Side-chain swaps in a minibinder against an Aerococcaceae dehydratase

The target is a dehydratase from Aerococcaceae, or possibly one domain of it: MNNKIFRLEDLKIGDKIDCGSYQISREEIIDFAQKYDPQFYHINEDKAKKYQFKDLITSGWHTASIAMGLVVRSFNIEHGMIGAMVNLSWPNPTRPDDILYVKTEILDIKPSKSKPYQAVVEVNWIVKNQKDDILLKTNSTILMFYENPTNHSKNP

The starting minibinder: MEKTLRKMEKLLKALDDAARETTRKGIQVNGSFDLHSAAKEFVNAAEAGEPTRELLKEFRREARATKKEVEEKGIDTPKMRKLIKAIKKI

In silico complex, binder last:
């Protein structure tokens, strides 16, 4: 009930999936950055306050990781999604206590002529905060798989 | 108009509080993005003196969907109850 399973056959260009929200805490910003992105403005509050952002900010990779979790729980494709390429931009920094709202959109579906069980799917994510600032935009190319091959699979 | 605008602003605060609560409890409410967007669009248009009738219809559609999701998931938490009450006032 909570995790709708989508089939590639049922997806349409323009489909949008609301992926809900997540509040990021100051503590987790530091915890993530200490392991994965230890820039001083993600870890050291005193130095971050003196830097251009005027406070601690979230690693862009942390924002993307939170978004991934919400997307995967909300946009659960029956035969999986295999990421091939992603473009990311971070128009605004994610700040302590921001509430991240995440939505995904199917931009294109290109069935493979040579591999009848699969398609290349282009997907966007939009991440915004409670003030409507855009925090992350992604464009991804993903391999997805049909349950049943298309008609062109009958031959050869 | 102004009365509805004030109610929508209170709803946006209730939504933020509910999002903080669901994060702490590990709960996901998928309708949060669309509900937040619909409420913000209404507020922005109302403040700019622009037409709001269709935006209010859109908000009510998103609010019904979110209320249904909350009921189906059995979510019964203090901040979520406040959000549902705020929705009902609009």
């Amino acid at each position: 009930m909570n995790n709708k399973i989508f089939r590639l056959e049922d997806l349409k260009i323009g489909d949008k999936i609301d992926c809900g929200s997540y509040q990021i805490s100051r503590e987790e910003i530091i915890d993530f950055a200490q392991k994965y992105d230890p820039q001083f403005y993600h870890i050291n509050e005193d130095k971050a306050k003196k830097y251009q952002f005027k406070d601690l900010i979230t690693s862009g990779w942390h924002t993307a990781s939170i978004a991934m979790g919400l997307v995967v729980r909300s946009f659960n494709i029956e035969h999986g999604m295999i990421g091939a390429m992603v473009n990311l931009s971070w128009p605004n920094p994610t700040r302590p206590d921001d509430i991240l709202y995440v939505k995904t959109e199917i931009l294109d579906i290109k069935p493979s002529k040579s591999k009848p069980y699969q398609a290349v799917v282009e997907v966007n994510w939009i991440v915004k905060n409670q003030k409507d600032d855009i925090l992350l935009k992604t464009n991804s190319t993903i391999l997805m798989f049909y349950e049943n091959p298309t008609n062109h699979s009958k031959n050869p | 108009m102004e009365k509805t605008l004030r109610k929508m602003e209170k709803l946006l605060k209730a939504l933020d509080d509910a999002a903080r609560e669901t994060t702490r409890k590990g709960i996901q409410v998928n309708g949060s993005f669309d509900l937040h967007s619909a409420a913000k669009e209404f507020v922005n248009a109302a403040e700019a003196g622009e037409p709001t009738r269709e935006l209010l219809k859109e908000f009510r559609r998103e609010a019904r969907a979110t209320k249904k999701e909350v009921e189906e998931k059995g979510i019964d938490t203090p901040k979520m109850r406040k959000l549902i009450k705020a929705i009902k006032k609009i």

Every structure here was computed, and every verdict on binding rests on a prediction rather than a measurement.

Design 1. The starting binder served as the reference, the best design so far, and received the swap F33E. In helix 2, F33 had rested against target strand residues Y101, V102, K103, I126 and K128, while its backbone hydrogen-bonded to target D18. The variant was expected to be a much weaker binder and was dropped. No reliable complex emerged. A charged carboxylate probably could not replace a ring lying among hydrophobic groups, including the long carbon stems of the lysines.

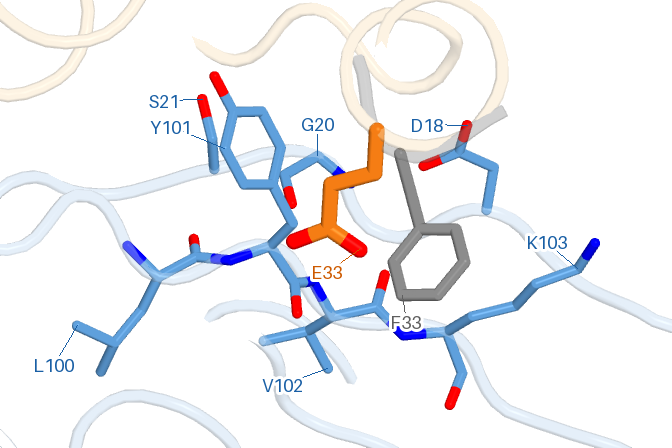
F33E overlaid on the reference pose near target D18, Y101, V102 and K103, with the old side chain gray, the new one orange and target residues blue. Here and below, any dashes link polar atoms that lie close in one sampled model; some don't hold up in repeat predictions, and the text doesn't count them.

Design 2. D34E/K73R lengthened two charged side chains. Binder D34 had formed a salt bridge with target K103 and a backbone hydrogen bond to D18, while K73, in helix 3, had touched target N2. Predicted binding was essentially unchanged, so the reference stood. E34 preserved both polar interactions and R73 only grazed target M1, suggesting that either acid could serve at position 34.

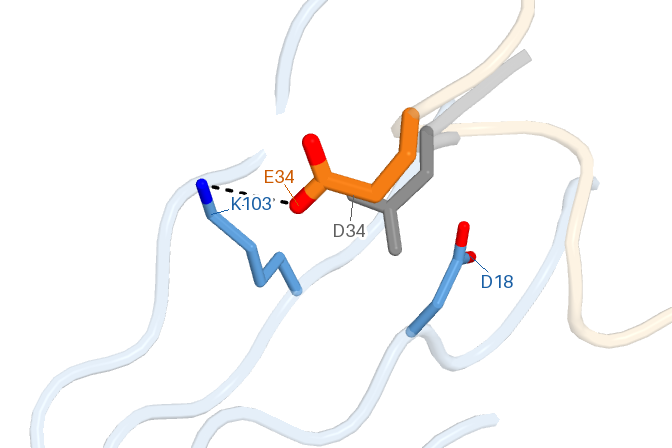
D34E beside target D18 and K103.

Design 3. T23N/F33V altered helices 1 and 2. Besides the F33 contacts, it involved those of T23, which had leaned on target Y22 and Q23 and hydrogen-bonded to the Q23 backbone. The pair was computed to be highly unfavorable and was discarded. The binder could not be placed with confidence. Valine is hydrophobic but may have been too short to replace the ring, although T23N could also have been responsible.

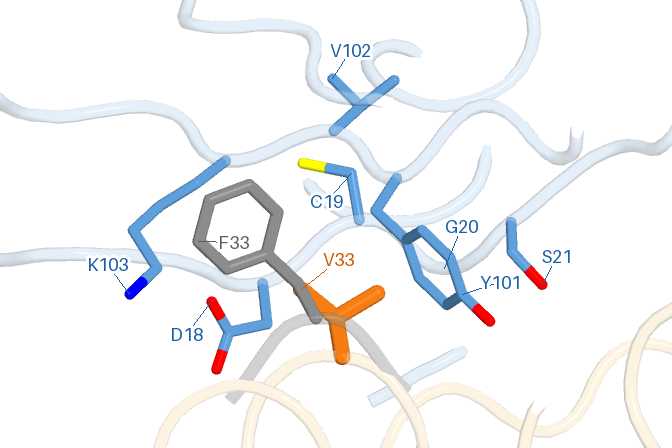
F33V near target D18, Y101, V102 and K103.

Design 4. In L15F/N30L, the first swap replaced a helix 1 residue that had only brushed target Y101. The second replaced a loop residue that had hydrogen-bonded to target S74 and the backbones of D18 and G20. The modelled interaction got far weaker, and neither swap was kept. F15 still just brushed Y101, but L30 made no lasting contact, and binder D34 lost touch with D18. The likelier cause was N30L, since a leucine side chain cannot form hydrogen bonds.

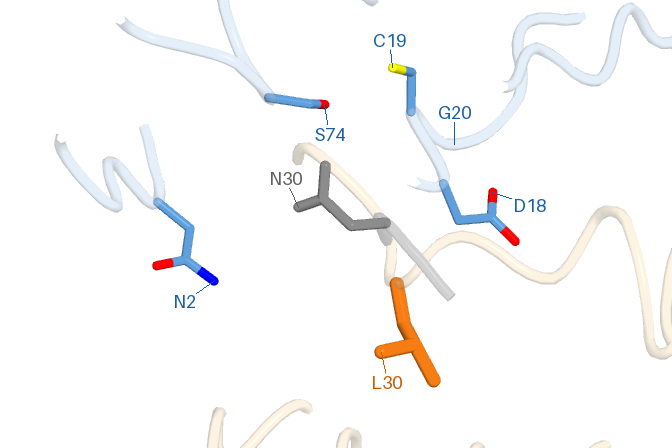
N30L near target D18, C19, G20 and S74.

Design 5. Next came Q28R/D34E. From the loop, Q28 had lain against target L70 and hydrogen-bonded to S74 and the backbones of C19 and L70; D34 had paired with target K103. This was a much poorer predicted binder, leaving the reference in place. E34 kept the salt bridge, but R28 merely rested against target R73, and binder N30 lost its bond to S74. Since D34E had been tolerated in design 2, the probable cause was arginine's failure to reproduce the glutamine's hydrogen bonds.

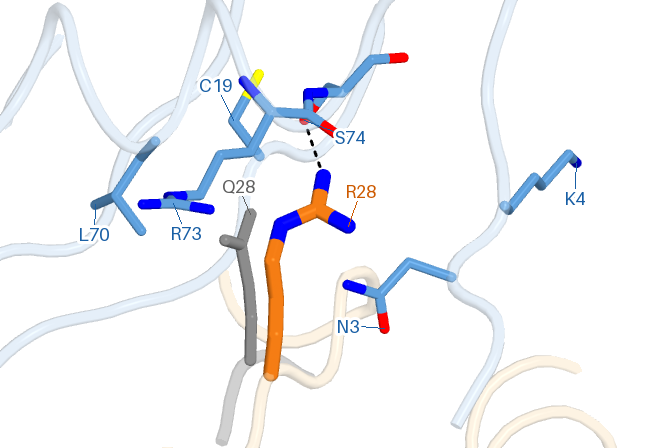
Q28R near target C19, L70, R73 and S74.

Design 6. A19M/K40Q changed the binder's contacts with target I99 and D132, respectively. Together the swaps were predicted to impair binding severely, and both were dropped. There was no trustworthy pose to inspect. Methionine may have crowded the space beside I99, or removing a positive charge near D132 may have mattered.

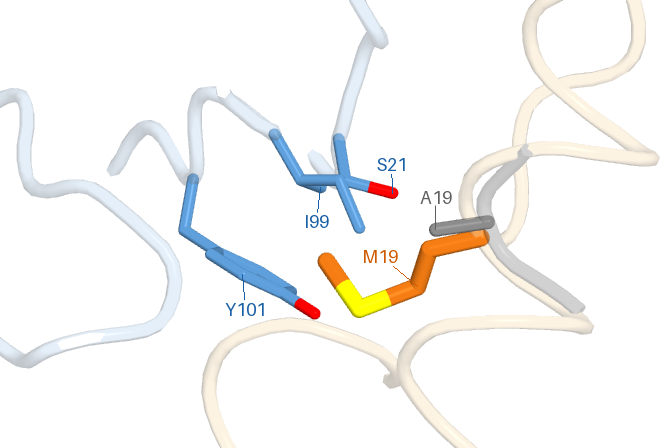
A19M overlaid on the reference pose near target S21, I99 and Y101.

Design 7. S32T added a methyl group at the start of helix 2, where serine had sat against target G20 and Y101. The result was a better predicted binder and became the reference. T32 stayed against Y101, hydrogen-bonded to target S21 and reached D18 through its backbone, although binder D16 lost a hydrogen bond to Y101. Threonine's branched shape plausibly filled the site better and held its hydroxyl in a useful orientation.

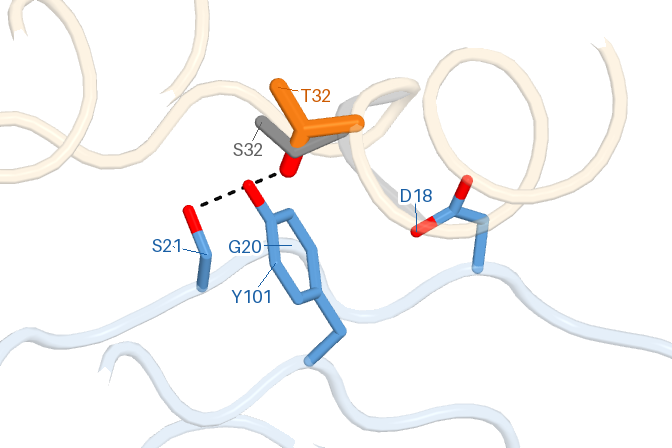
S32T among target D18, G20, S21 and Y101.

Design 8. T23A/V29I shrank one side chain and enlarged another. T23 had contacted target Y22 and Q23, while V29, in the loop, had only skimmed G20 and S21. The combination was computed to be strongly unfavorable and was set aside. No dependable binding arrangement was found. Losing the threonine's hydroxyl and bulk was a plausible cause, but crowding by I29 could not be excluded.

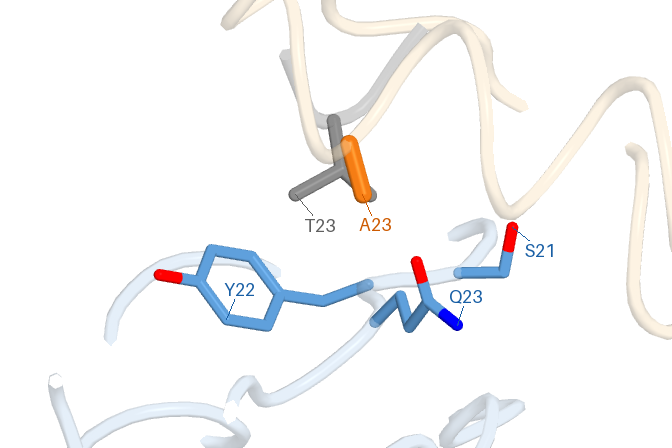
T23A beside target S21, Y22 and Q23.

Design 9. K73Q removed a charge from a residue that by now only grazed target N2. The modelled interaction stayed about as strong, and the reference was retained. Q73 brushed target M1. Elsewhere, binder N30 gained contact with C19 but lost its bonds to the D18 and G20 backbones, and T32 lost its bond to S21. None of those hydrogen bonds appeared essential.

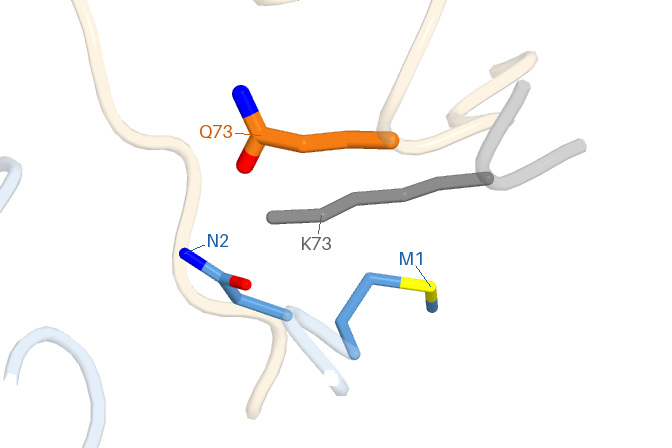
K73Q near target M1 and N2.

Design 10. A19V/K73Q paired that same swap with one at A19, which had touched only target I99. This design was expected to be a stronger binder, and both swaps entered the reference. V19 reached target S21 and Y22 as well as I99, while Q73 stayed marginal. In the loop, G31 gained a backbone hydrogen bond to D18 as N30 lost its two bonds to the target backbone. Because K73Q alone had been neutral, the gain probably came from valine filling space that alanine had left empty.

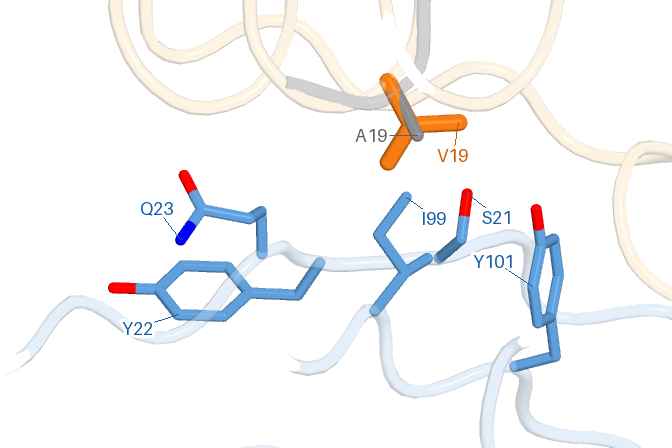
A19V among target S21, Y22, I99 and Y101.

Design 11. A14L enlarged a helix 1 residue that had no persistent contact with the target. Predicted binding was about the same, and the swap was not adopted. L14 did not engage the target either, so its extra hydrophobic surface apparently had nothing to add.

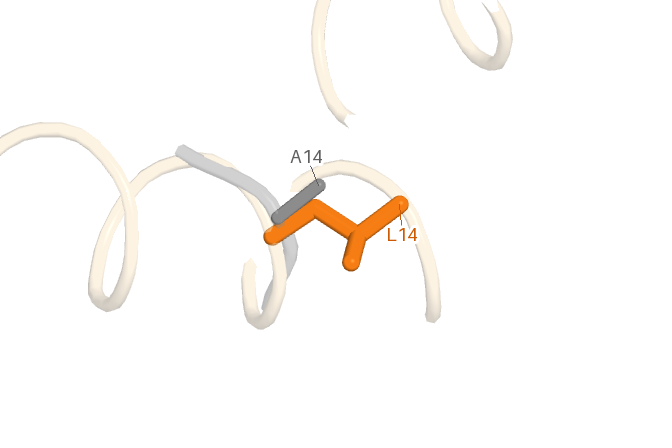
A14L, with no target residue close enough to be drawn.

Design 12. T66V/K67I made two helix 3 positions hydrophobic; neither original residue had held a contact with the target. The pair was predicted to improve binding and was carried into the reference. The new residues also stayed clear of the target, so the contacts did not explain the gain. An effect on the binder's own fold was conceivable, but neither swap was tested alone.

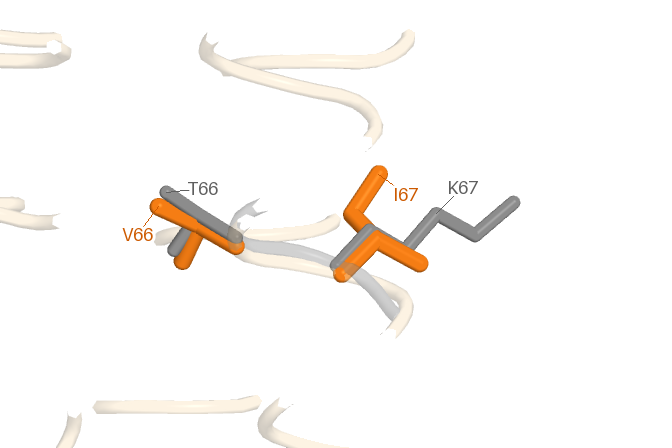
T66V/K67I, with no target residue close enough to be drawn.

Design 13. D16S/V19F changed neighbors on helix 1. Both had touched target I99, and V19 had also met S21 and Y22. The modelled interaction weakened sharply, and the reference stood. S16 scarcely reached I99, while F19 lay against Y101 instead of the valine's three partners. A few contacts appeared around binder residues 31 to 33 without compensating. The ring may have been too large for the valine's niche, though D16S shared the suspicion.

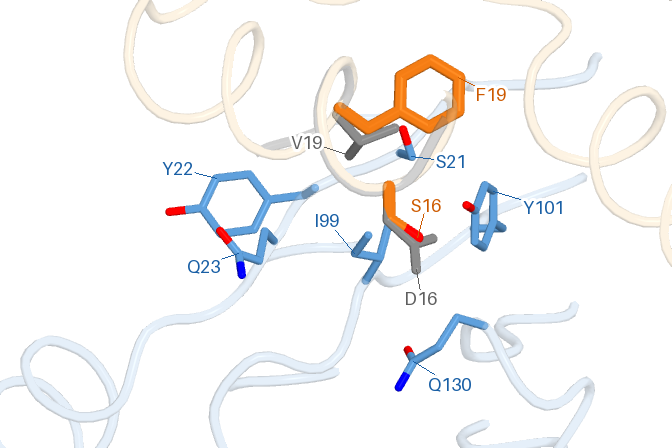
D16S/V19F near target S21, Y22, I99 and Y101.

Design 14. Q28I/F33D made a polar position hydrophobic and a hydrophobic one charged. Q28 had hydrogen-bonded to target C19, L70, S74 and by now R73, while F33 had covered Y101, V102, K103 and K128. A far poorer predicted binder resulted, and it was rejected. The complex could not be modelled reliably. Either the missing amide or the missing ring could have accounted for this.

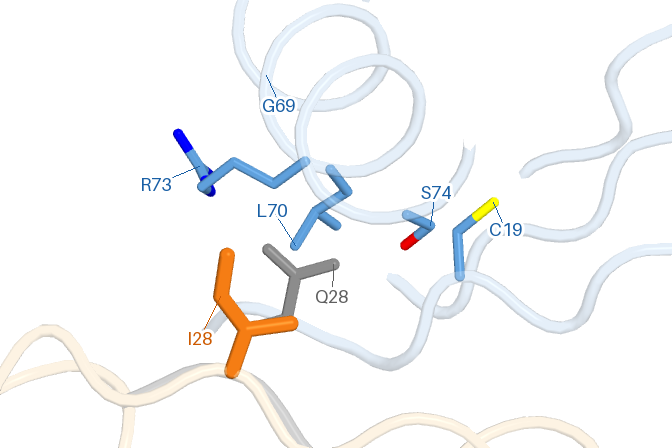
Q28I overlaid on the reference pose near target C19, L70, R73 and S74.

Design 15. H36R/K79Q involved helices 2 and 4. H36 had touched target Y101 and Q130 and hydrogen-bonded to K128 and the Q130 backbone; K79 had made no lasting contact. The variant was expected to be a weaker binder and was not kept. R36 retained the Y101 and Q130 interactions and gained a salt bridge to D132, but binder K40 lost its contact there, and Q79 remained uninvolved. The likely cost was replacing the hydrogen bond to K128 with two positive charges in close proximity.

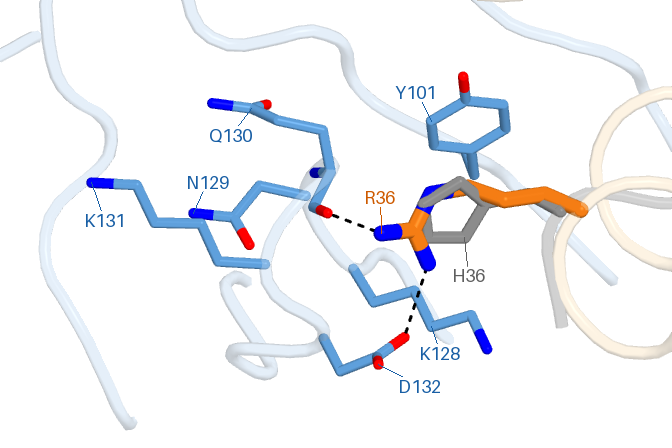
H36R near target Y101, K128, Q130 and D132.

Design 16. F33R/S37V changed the ring beside target Y101 and K103, along with a serine that had hydrogen-bonded to target K128. These swaps were predicted to impair binding greatly and were dropped. No credible pose was obtained. Arginine would have put a positive charge near two lysines, and valine lacked the serine's hydroxyl, so either could have contributed.

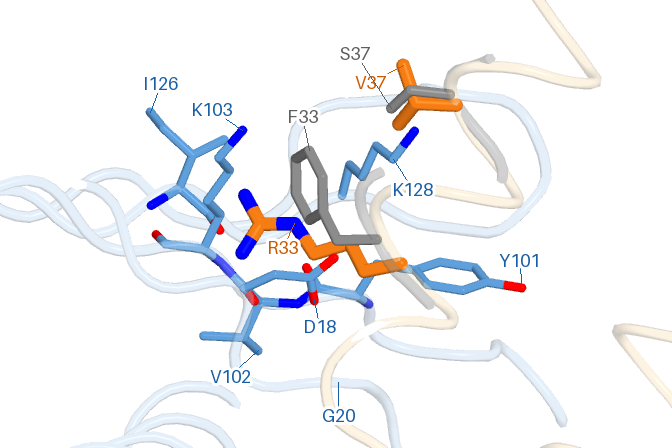
F33R/S37V overlaid on the reference pose near target Y101, K103, I126 and K128.

Design 17. G31L added a side chain to a loop glycine whose backbone had hydrogen-bonded to target D18. It was computed to be unfavorable, and glycine was retained. L31 actually made more contact with D18, and binder T32 gained a bond to the S21 backbone, so the contacts did not explain the loss. The loop may have needed a backbone shape that glycine adopts more easily.

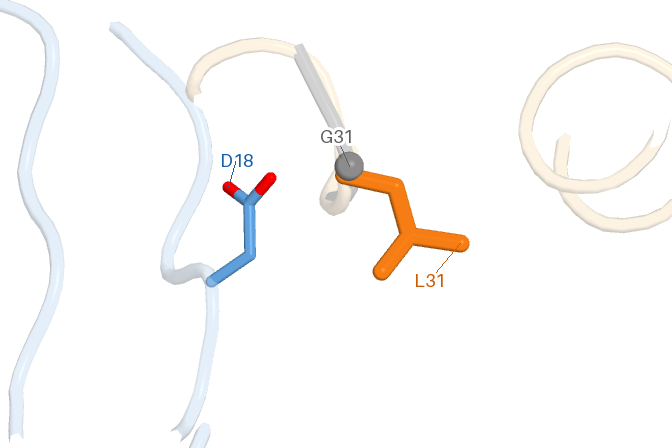
G31L beside target D18.

The best overall was design 12, which carried A19V/S32T/T66V/K67I/K73Q. It was a far better predicted binder than the starting design, with a confidently modelled interface: MEKTLRKMEKLLKALDDAVRETTRKGIQVNGTFDLHSAAKEFVNAAEAGEPTRELLKEFRREARAVIKEVEEQGIDTPKMRKLIKAIKKI

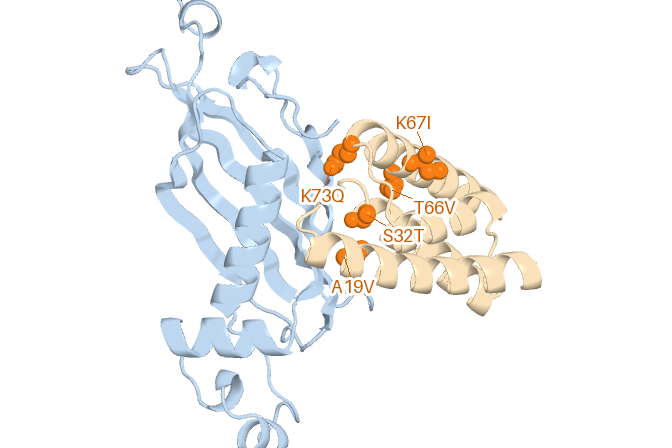
The final complex, with the target pale blue, the binder pale orange and side chains that differ from the start as orange spheres.

For this target, the predictions favored an interface carried by binder helix 1, helix 2 and the loop between them. Phenylalanine suited position 33, against target Y101, V102, K103 and K128. Every design that replaced it lost a reliable pose, though only F33E was tested alone. Small branched side chains suited the neighboring strand surface: valine at 19 against target S21, Y22 and I99, and threonine at 32 against S21 and Y101. In the loop, the predictions favored the amides of Q28 and N30, which hydrogen-bonded around target L70 and S74, and glycine at 31.

Evidence from paired swaps also supported keeping binder T23 against target Y22 and Q23, and H36 and S37 as neutral hydrogen-bond partners for target K128. Either acid at 34 could pair with target K103. Positions 14 and 73 mattered little, and the predicted benefit of T66V/K67I remained unexplained. The models argued against charged or small residues at 33, bulky ones at 19 or 31, hydrophobic replacements for the loop amides, and arginine at 28 or 36.